The target was a LemA family protein from Bacillota.

Target sequence: MVVMILVAVPWGVHNSLTKLREYAEGSYYYDNTGYAIYDGIDVREATANNLITLARKYTDVNTNLVGLIDELDYNVRLSQNSYGNFEEEAQVNQAMGDAAQALYEELKKTELEETDQKYPDQLIAQMESEQDKINRSSYNDDAREFNARLEKFPVNLLRGLAGVSPLATFDYE

Starting nanobody, numbered sequentially along the chain: QVQLQESGGGLVQPGGSLRLSCAASGTDSSLDDMGWYRQAPGKERELVASILKSGFTKYAESVEGRFTISRDNVKNTLYLQMNSLKPEDTAMYYCRDYDTRSWGQGTQVTVSS

Predicted complex (target, then binder):
Amino acid sequence: MVVMILVAVPWGVHNSLTKLREYAEGSYYYDNTGYAIYDGIDVREATANNLITLARKYTDVNTNLVGLIDELDYNVRLSQNSYGNFEEEAQVNQAMGDAAQALYEELKKTELEETDQKYPDQLIAQMESEQDKINRSSYNDDAREFNARLEKFPVNLLRGLAGVSPLATFDYE
Amino acid sequence: QVQLQESGGGLVQPGGSLRLSCAASGTDSSLDDMGWYRQAPGKERELVASILKSGFTKYAESVEGRFTISRDNVKNTLYLQMNSLKPEDTAMYYCRDYDTRSWGQGTQVTVSS
């Protein structure tokens, strides 16, 4: 009886926490409005690639673009390879946004062909608009609710034994 | 690289059933974290169902209770069992591998009276 209780209670906690974690993770793919942060990050990666493609046309005109293109391209590739690690994915998504902003600001200093002049503003606005959708996703609330349960007594004493870790959120200012 | 090929689409009457298959091939093929999406004419592509490596599944509200996602790791094939089909289920259906961000070519499902 005592041996079964000592094994069954930690196992029961593990199963309960795993189910709650999986529920919150599910919102990453389909939140309460049908939005997916997964898809939002995919849109931001594609938009960043479009900004890179635009900027590559002008590296002979403004050599300061070269390093900024390389930095953004690095973060896009890192974002594409971070799937399965929400903490890394969230950190890289912010870094990708920062790199895109830096490239955008340098493009605004660059003399562009008439047909290209509108695209820097449109592309950076698209990245910002998609991050606004990510920020509003119910996934972030679901992840915070789960993390708060991990920190409450007695769960906080058992979470290491139960083998369940907190979830990263994807909103930022 | 992974290549995804959907099959099993077709024309079906309302209330009918279909089972879609997604076969994965290529040097990097793996069916760990996968999804089924659909796109109706003039609409955005939307999630239908996802399945994670752990076996956890998530369904769009519009299909929950009617559709079942599953995976056969021996055949390296993802399935979508679609029951109680409605005209609003008419769309091109795509499978997706989340790790590689790959899409299949799609299979058409048409539900009409």

All structures and binding outcomes here were predicted from models of the complex, and none was measured.

The first mutant combined Phe56Leu in the binder's CDR2 with Asp99Gly in CDR3. Phe56 had rested against target Glu22 and Gly26, while Asp99 only grazed target Gln80 and Tyr83. This variant was a keeper, predicted to bind better, and became the parent sequence. Leu56 and Gly99 made only faint contact, so the contacts did not explain the gain, and neither mutation could be credited alone.

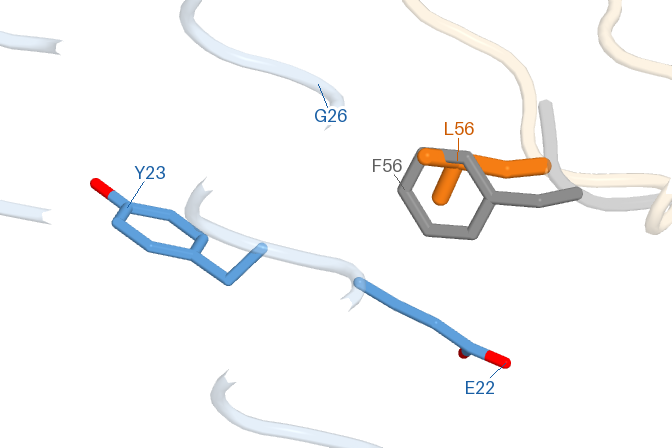
Phe56Leu near target Glu22, Tyr23 and Gly26, with the old side chain in gray, the new one in orange and target residues in blue. These views use one predicted model apiece and draw its polar contacts as dashes; the description keeps to bonds found in a majority of the models.

Ser50Thr changed a CDR2 residue that had just brushed target Tyr29. It likely made the nanobody a tighter binder than the parent sequence and was carried forward. Thr50 packed against Tyr29, suggesting that the added methyl group filled a small gap beside the ring.

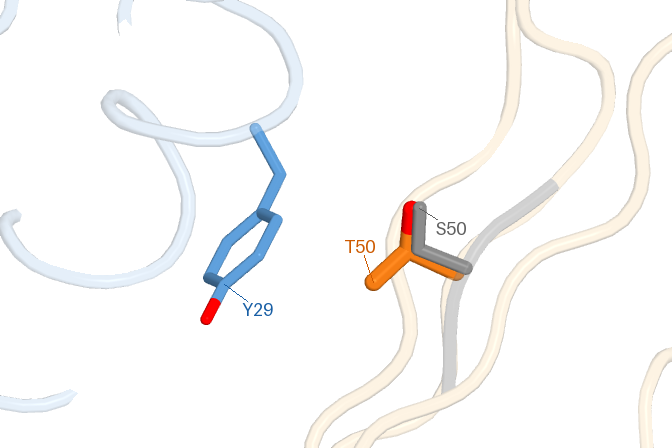
Ser50Thr beside target Tyr29.

Leu52Val in CDR2 was paired with Arg96Asn in CDR3. Leu52 had leaned on target Tyr29, and Arg96 had lain against target Tyr38 while forming a salt bridge with target Asp42. The pair sharply lowered predicted affinity and was discarded. Val52 still reached Tyr29 and Asn96 hydrogen-bonded to Tyr38, but the salt bridge was gone and binder Arg101 left target Gln80. Losing a positive charge beside an acidic patch was a plausible cause, although the shorter valine may have contributed.

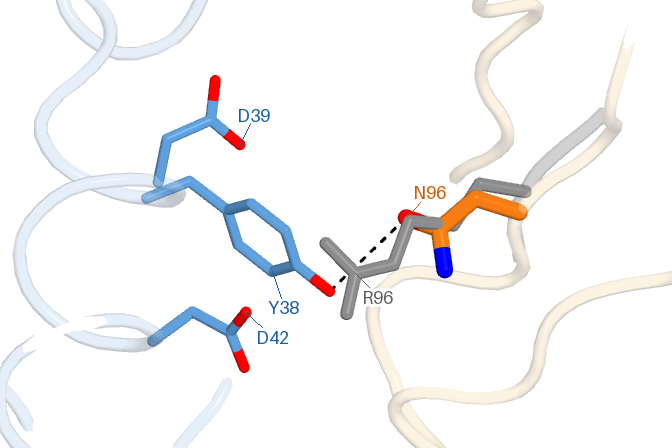
Arg96Asn with target Tyr38, Asp39 and Asp42.

Arg101His altered a CDR3 residue that had formed a salt bridge with target Glu45, hydrogen-bonded to the backbone of target Ser79 and packed against target Gln80. With this mutation, recognition of the target was expected to deteriorate, so Arg101 stayed. His101 instead hydrogen-bonded to target Tyr38 and Asp42 and packed on Tyr38. Shorter and mostly uncharged, histidine probably could not replace the pairing with Glu45.

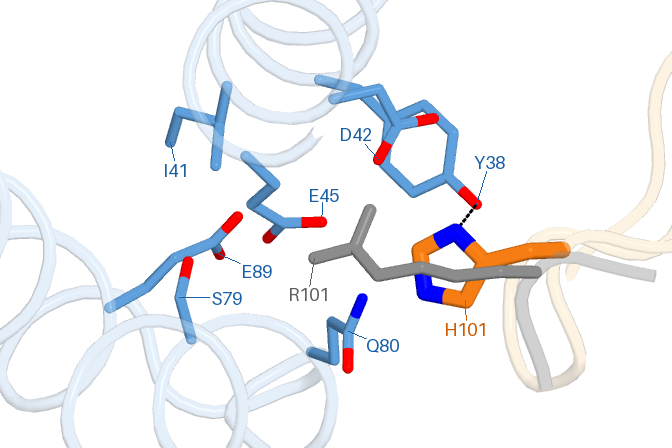
Arg101His among target residues including Tyr38, Asp42, Glu45, Ser79 and Gln80.

Leu56Val in CDR2 came with Tyr98Phe in CDR3. Leu56 had skimmed target Glu22 and Gly26. Tyr98 had nestled among target Tyr29, Tyr38 and Tyr83, with a backbone hydrogen bond to Tyr38. In the models, the pair appeared to compromise binding severely and was not kept. Val56 packed on Glu22 and Phe98 retained the tyrosine's contacts, leaving the loss without an evident structural cause.

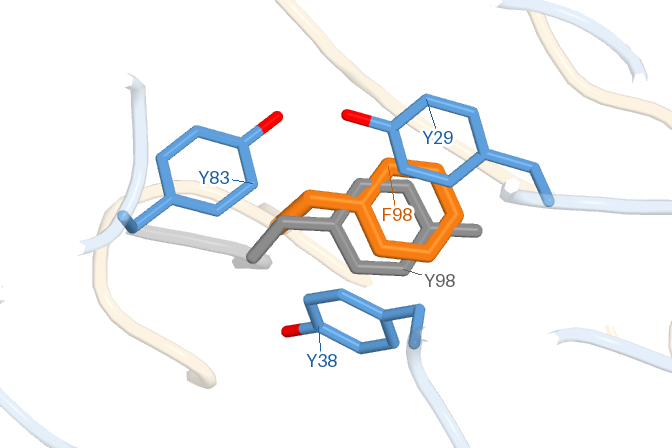
Tyr98Phe among target Tyr29, Tyr38 and Tyr83.

Tyr98Asp put a small acidic side chain in place of the ring that sat among those same target tyrosines. The variant was dropped, with far worse predicted binding. No reliable pose emerged, so its contacts were unknown. Aspartate presumably gave up the aromatic packing and brought a charge into surroundings poorly suited to it.

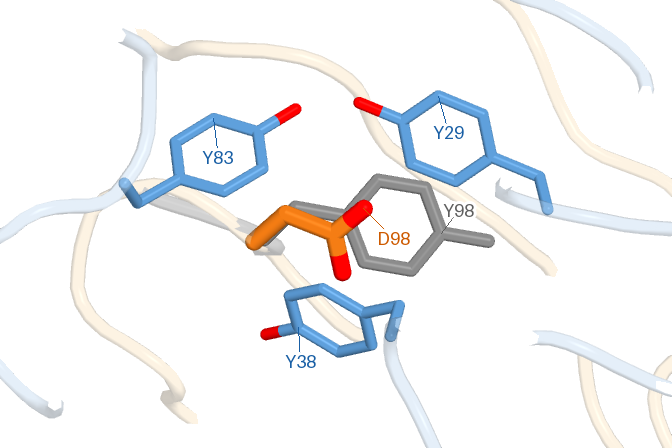
Tyr98Asp laid onto the parent's pose, with target Tyr29, Tyr38 and Tyr83.

Asp33His changed a CDR1 residue that had both packed against and hydrogen-bonded to target Tyr83. It likely made a much looser binder, and the parent sequence stood. His33 turned to target Tyr29, binder Asp32 took over at Tyr83, and binder Ser54 hydrogen-bonded to target Glu22. Meanwhile binder Thr50 lost Tyr29, and framework residues Ala60 and Glu61 lost target Tyr30. The bulkier side chain seemed to have shifted the nanobody on the target.

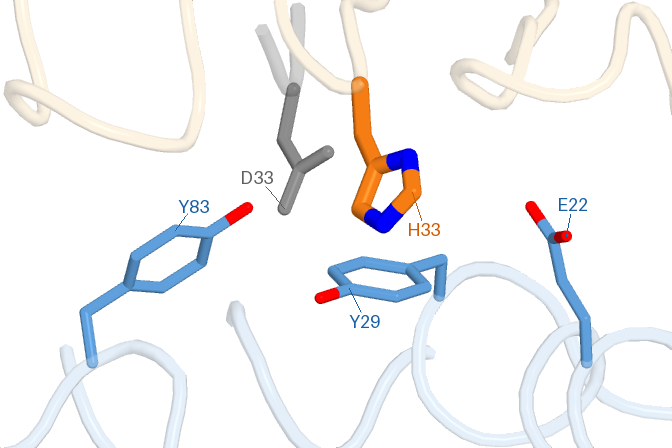
Asp33His with target Glu22, Tyr29 and Tyr83.

Ser54Leu in CDR2 was combined with Tyr98Phe. Ser54 had been in slight contact with target Glu22, and Tyr98 lay in the target's tyrosine cluster. Together the mutations lowered predicted affinity and were set aside. Leu54 packed on target Thr18 and Glu22, and the surrounding loop made new backbone hydrogen bonds to Glu22. However, Phe98 lost target Tyr83, binder Thr50 lost target Tyr29, and binder Lys58 lost target Tyr30. Contact near Glu22 may have been a poor trade for contact with the rings.

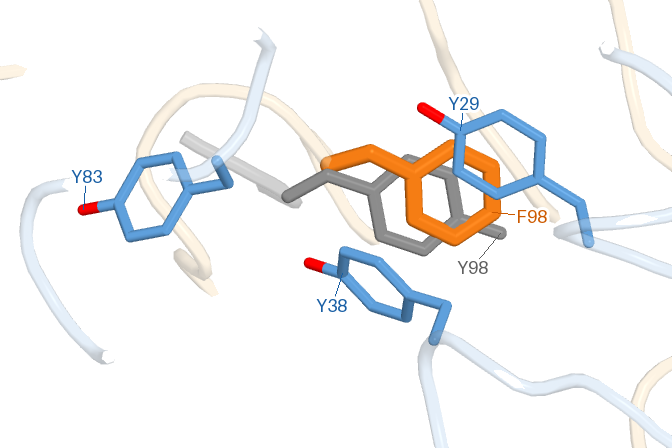
Tyr98Phe in the Ser54Leu double mutant, with target Tyr29, Tyr38 and Tyr83.

Lys58Ile in CDR2 was made alongside Asp97Gln in CDR3. Lys58 had lain across target Gly26 and Tyr30, while Asp97 had hardly reached target Tyr38. With both in place, recognition was expected to improve, and this mutant became the parent sequence. Ile58 kept the lysine's contacts and added target Tyr29. Gln97 stayed peripheral, but binder Arg101 now packed against and hydrogen-bonded to Tyr38. A branched hydrophobic residue plausibly suited the surface around Gly26, though removing a negative charge near the acidic target could also have helped.

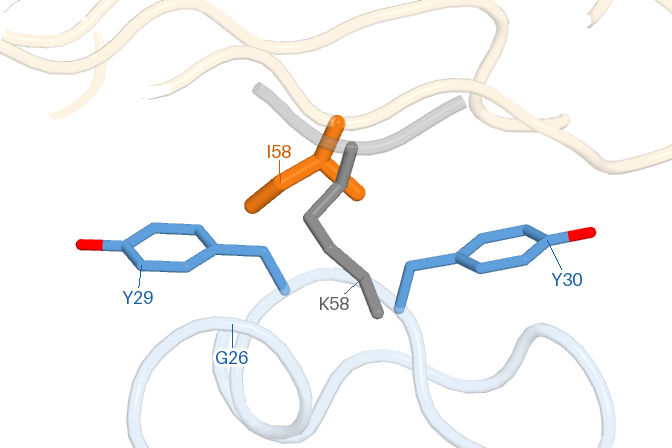
Lys58Ile with target Gly26, Tyr29 and Tyr30.

Asp33Tyr was paired with the reversion Thr50Ser. Asp33 had been hydrogen-bonded to target Tyr83, and Thr50 had packed against target Tyr29. By prediction, the pair badly compromised binding and was rejected. The complex could not be modeled with confidence. The reversion undid an earlier gain, and a large ring at position 33 may have crowded the interface, but their shares could not be separated.

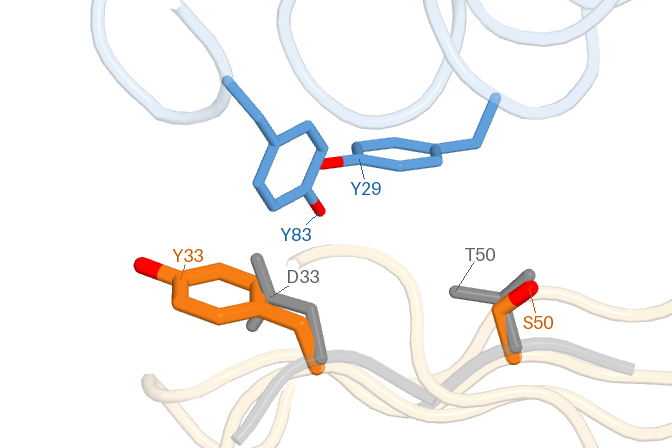
Asp33Tyr and Thr50Ser with target Tyr29 and Tyr83.

Leu52Ile reshaped a CDR2 side chain that rested on target Tyr29. The variant showed no real gain or loss in predicted binding, and Leu52 was retained. Ile52 packed on the same ring, and binder Arg96 picked up a salt bridge with target Asp39. Either hydrophobic isomer apparently covered Tyr29 adequately.

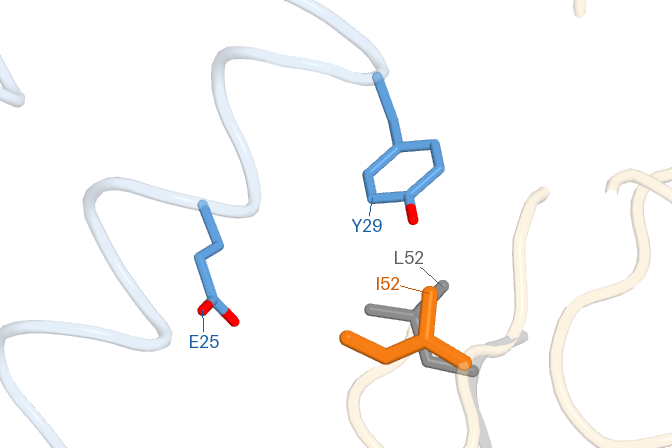
Leu52Ile with target Glu25 and Tyr29.

Tyr59Trp enlarged a CDR2 residue at the fringe of target Tyr30. It likely made the binder neither tighter nor looser, so the parent sequence was unchanged. Trp59 was just as marginal, and its larger ring probably had nothing further to reach.

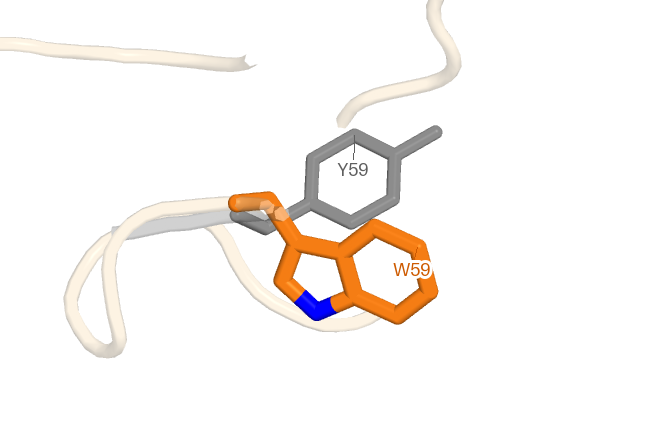
Tyr59Trp, with no target residue close enough to be drawn.

Ile58Arg came with Tyr98Phe. Ile58 had covered target Gly26, Tyr29 and Tyr30, and Tyr98 had packed against target Tyr29, Tyr38 and Tyr83. The combination cut predicted affinity steeply and was abandoned. Phe98 kept its contacts, while Arg58 hydrogen-bonded to target Ser27 and to the backbone of target Tyr23, Gly26 and Tyr30. Yet neither Arg58 nor binder Thr50 packed on Tyr29, and binder Arg101 lost Tyr38. The new polar contacts may not have repaid the lost packing and the cost of stripping water from arginine.

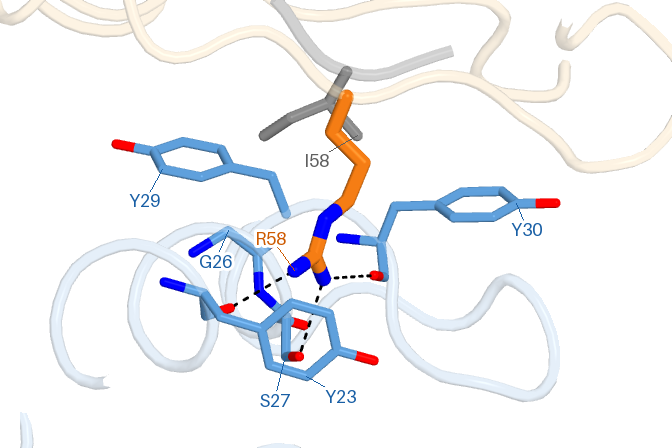
Ile58Arg with target Tyr23, Gly26, Ser27, Tyr29 and Tyr30.

Tyr98Phe was then made alone, removing only the hydroxyl from the ring in the target's tyrosine cluster. Recognition was expected to deteriorate, and Tyr98 stayed. Phe98 preserved the packing and the backbone hydrogen bond to target Tyr38, so the contacts did not reveal why the hydroxyl mattered. The result suggested that this mutation accounted for at least part of the losses in the double mutants carrying it.

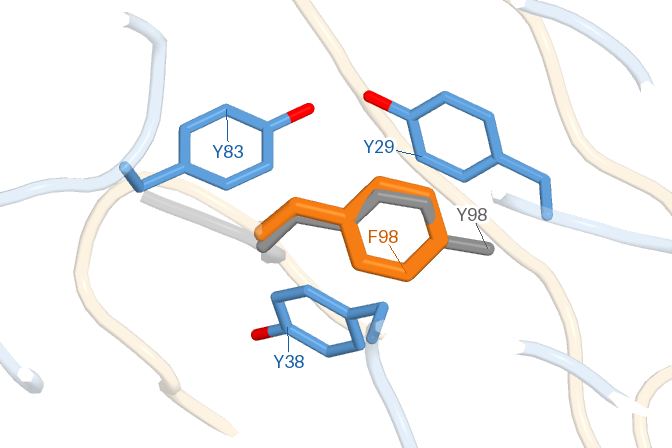
Tyr98Phe as a single mutation, with target Tyr29, Tyr38 and Tyr83.

Asp33Glu was combined with Arg96Phe. Asp33 had hydrogen-bonded to target Tyr83, and Arg96 had packed on target Tyr38 and paired with target Asp42. In the models, these mutations appeared to weaken binding greatly, and neither was adopted. Glu33 and Phe96 kept the packing but lost the hydrogen bond and the salt bridge. Binder Tyr37, in the framework, also lost target Asp39, and binder Arg101 gave up its hydrogen bond to Tyr38 while pairing with Asp42. Packing alone seemed insufficient, though either mutation could have dominated.

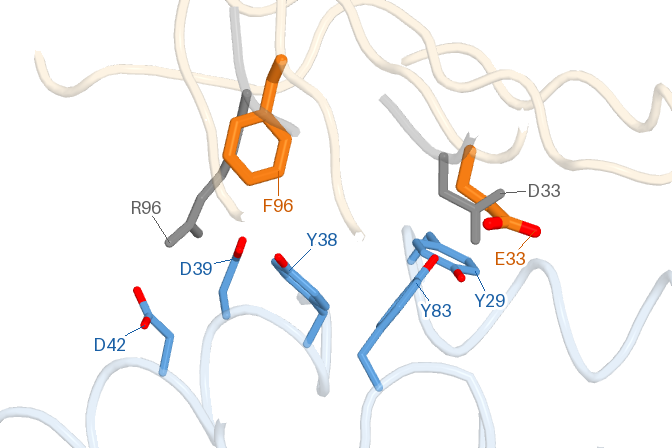
Asp33Glu and Arg96Phe with target Tyr29, Tyr38, Asp39, Asp42 and Tyr83.

Arg101Leu replaced the CDR3 residue that engaged target Tyr38 and formed a salt bridge with target Glu45. This variant was dropped, as it was predicted to bind far worse. Leu101 found no stable contact, and the backbone hydrogen bond to Tyr38 passed from binder Tyr98 to Gly99. As with histidine, the loss of reach and charge was the probable cause, and leucine could not offer side-chain hydrogen bonds in compensation.

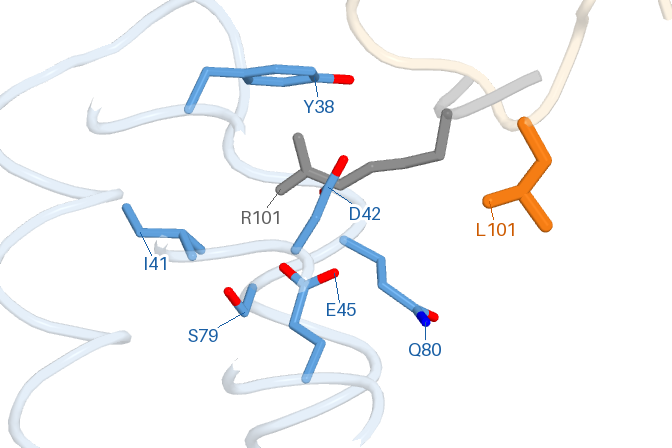
Arg101Leu among target residues including Tyr38, Asp42 and Glu45.

Leu52Asn and Leu56Thr made CDR2 more polar. Leu52 had packed on target Tyr29, whereas Leu56 only brushed target Glu22. The pair likely made a far looser binder and was not carried forward. Neither new residue held a lasting contact, and binder Thr50 also came away from Tyr29. Loss of hydrophobic cover on that ring was a reasonable explanation, although position 52 was not tested separately here.

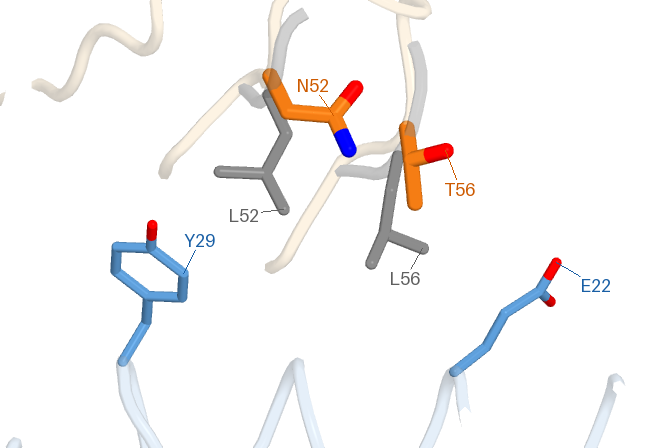
Leu52Asn and Leu56Thr with target Glu22 and Tyr29.

Tyr98Val substituted a small hydrophobic residue for the ring lying among target Tyr29, Tyr38 and Tyr83. It lowered predicted affinity drastically, and the parent sequence stood. The models gave no trustworthy pose. Valine was probably too short to span the cluster, in keeping with the large loss for aspartate and the milder one for phenylalanine.

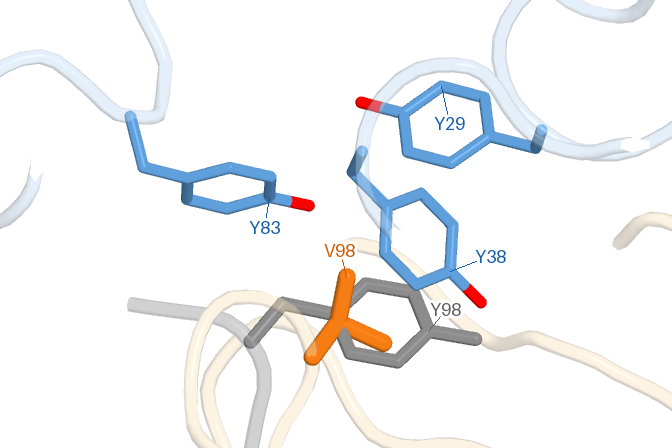
Tyr98Val with target Tyr29, Tyr38 and Tyr83.

The best design carried Ser50Thr, Phe56Leu, Lys58Ile, Asp97Gln and Asp99Gly. It had a confidently modeled interface and was predicted to bind far better than the starting nanobody.

Final sequence: QVQLQESGGGLVQPGGSLRLSCAASGTDSSLDDMGWYRQAPGKERELVATILKSGLTIYAESVEGRFTISRDNVKNTLYLQMNSLKPEDTAMYYCRQYGTRSWGQGTQVTVSS

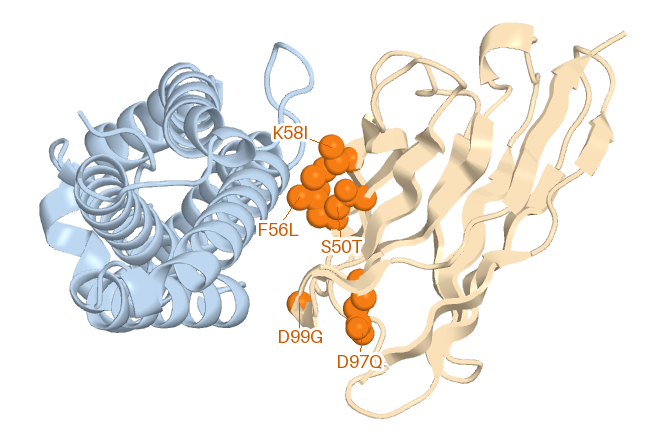
The final complex, with the target in pale blue, the binder in pale orange and the side chains that differ from the start as orange spheres.

Overall, the predictions favored a binder that covered the target's tyrosines and met its acidic helix with arginines. Binder Tyr98 was central, packing against target Tyr29, Tyr38 and Tyr83, and even phenylalanine fell short there. Around target Gly26, Tyr29 and Tyr30, the preferred binder residues were threonine at 50, leucine or isoleucine at 52 and isoleucine at 58. Framework residues Leu47, Ala60 and Glu61 also held Tyr30, although they were never varied.

On the polar side, the models favored binder Arg96 and Arg101, which lay against target Tyr38 and paired with target Asp42 and Glu45, respectively. They also favored the short binder Asp33, hydrogen-bonded to target Tyr83. Binder Tyr37 contacted target Asp39 but was untested, and position 59 tolerated tryptophan without benefit. The changes to avoid, some seen only in double mutants, were removing the ring or hydroxyl at 98, enlarging residue 33, neutralizing either arginine, and placing strongly polar residues at 52 or 58. Extra contacts near target Glu22 or Ser27 brought no predicted advantage in mutants that also lost packing on the tyrosines.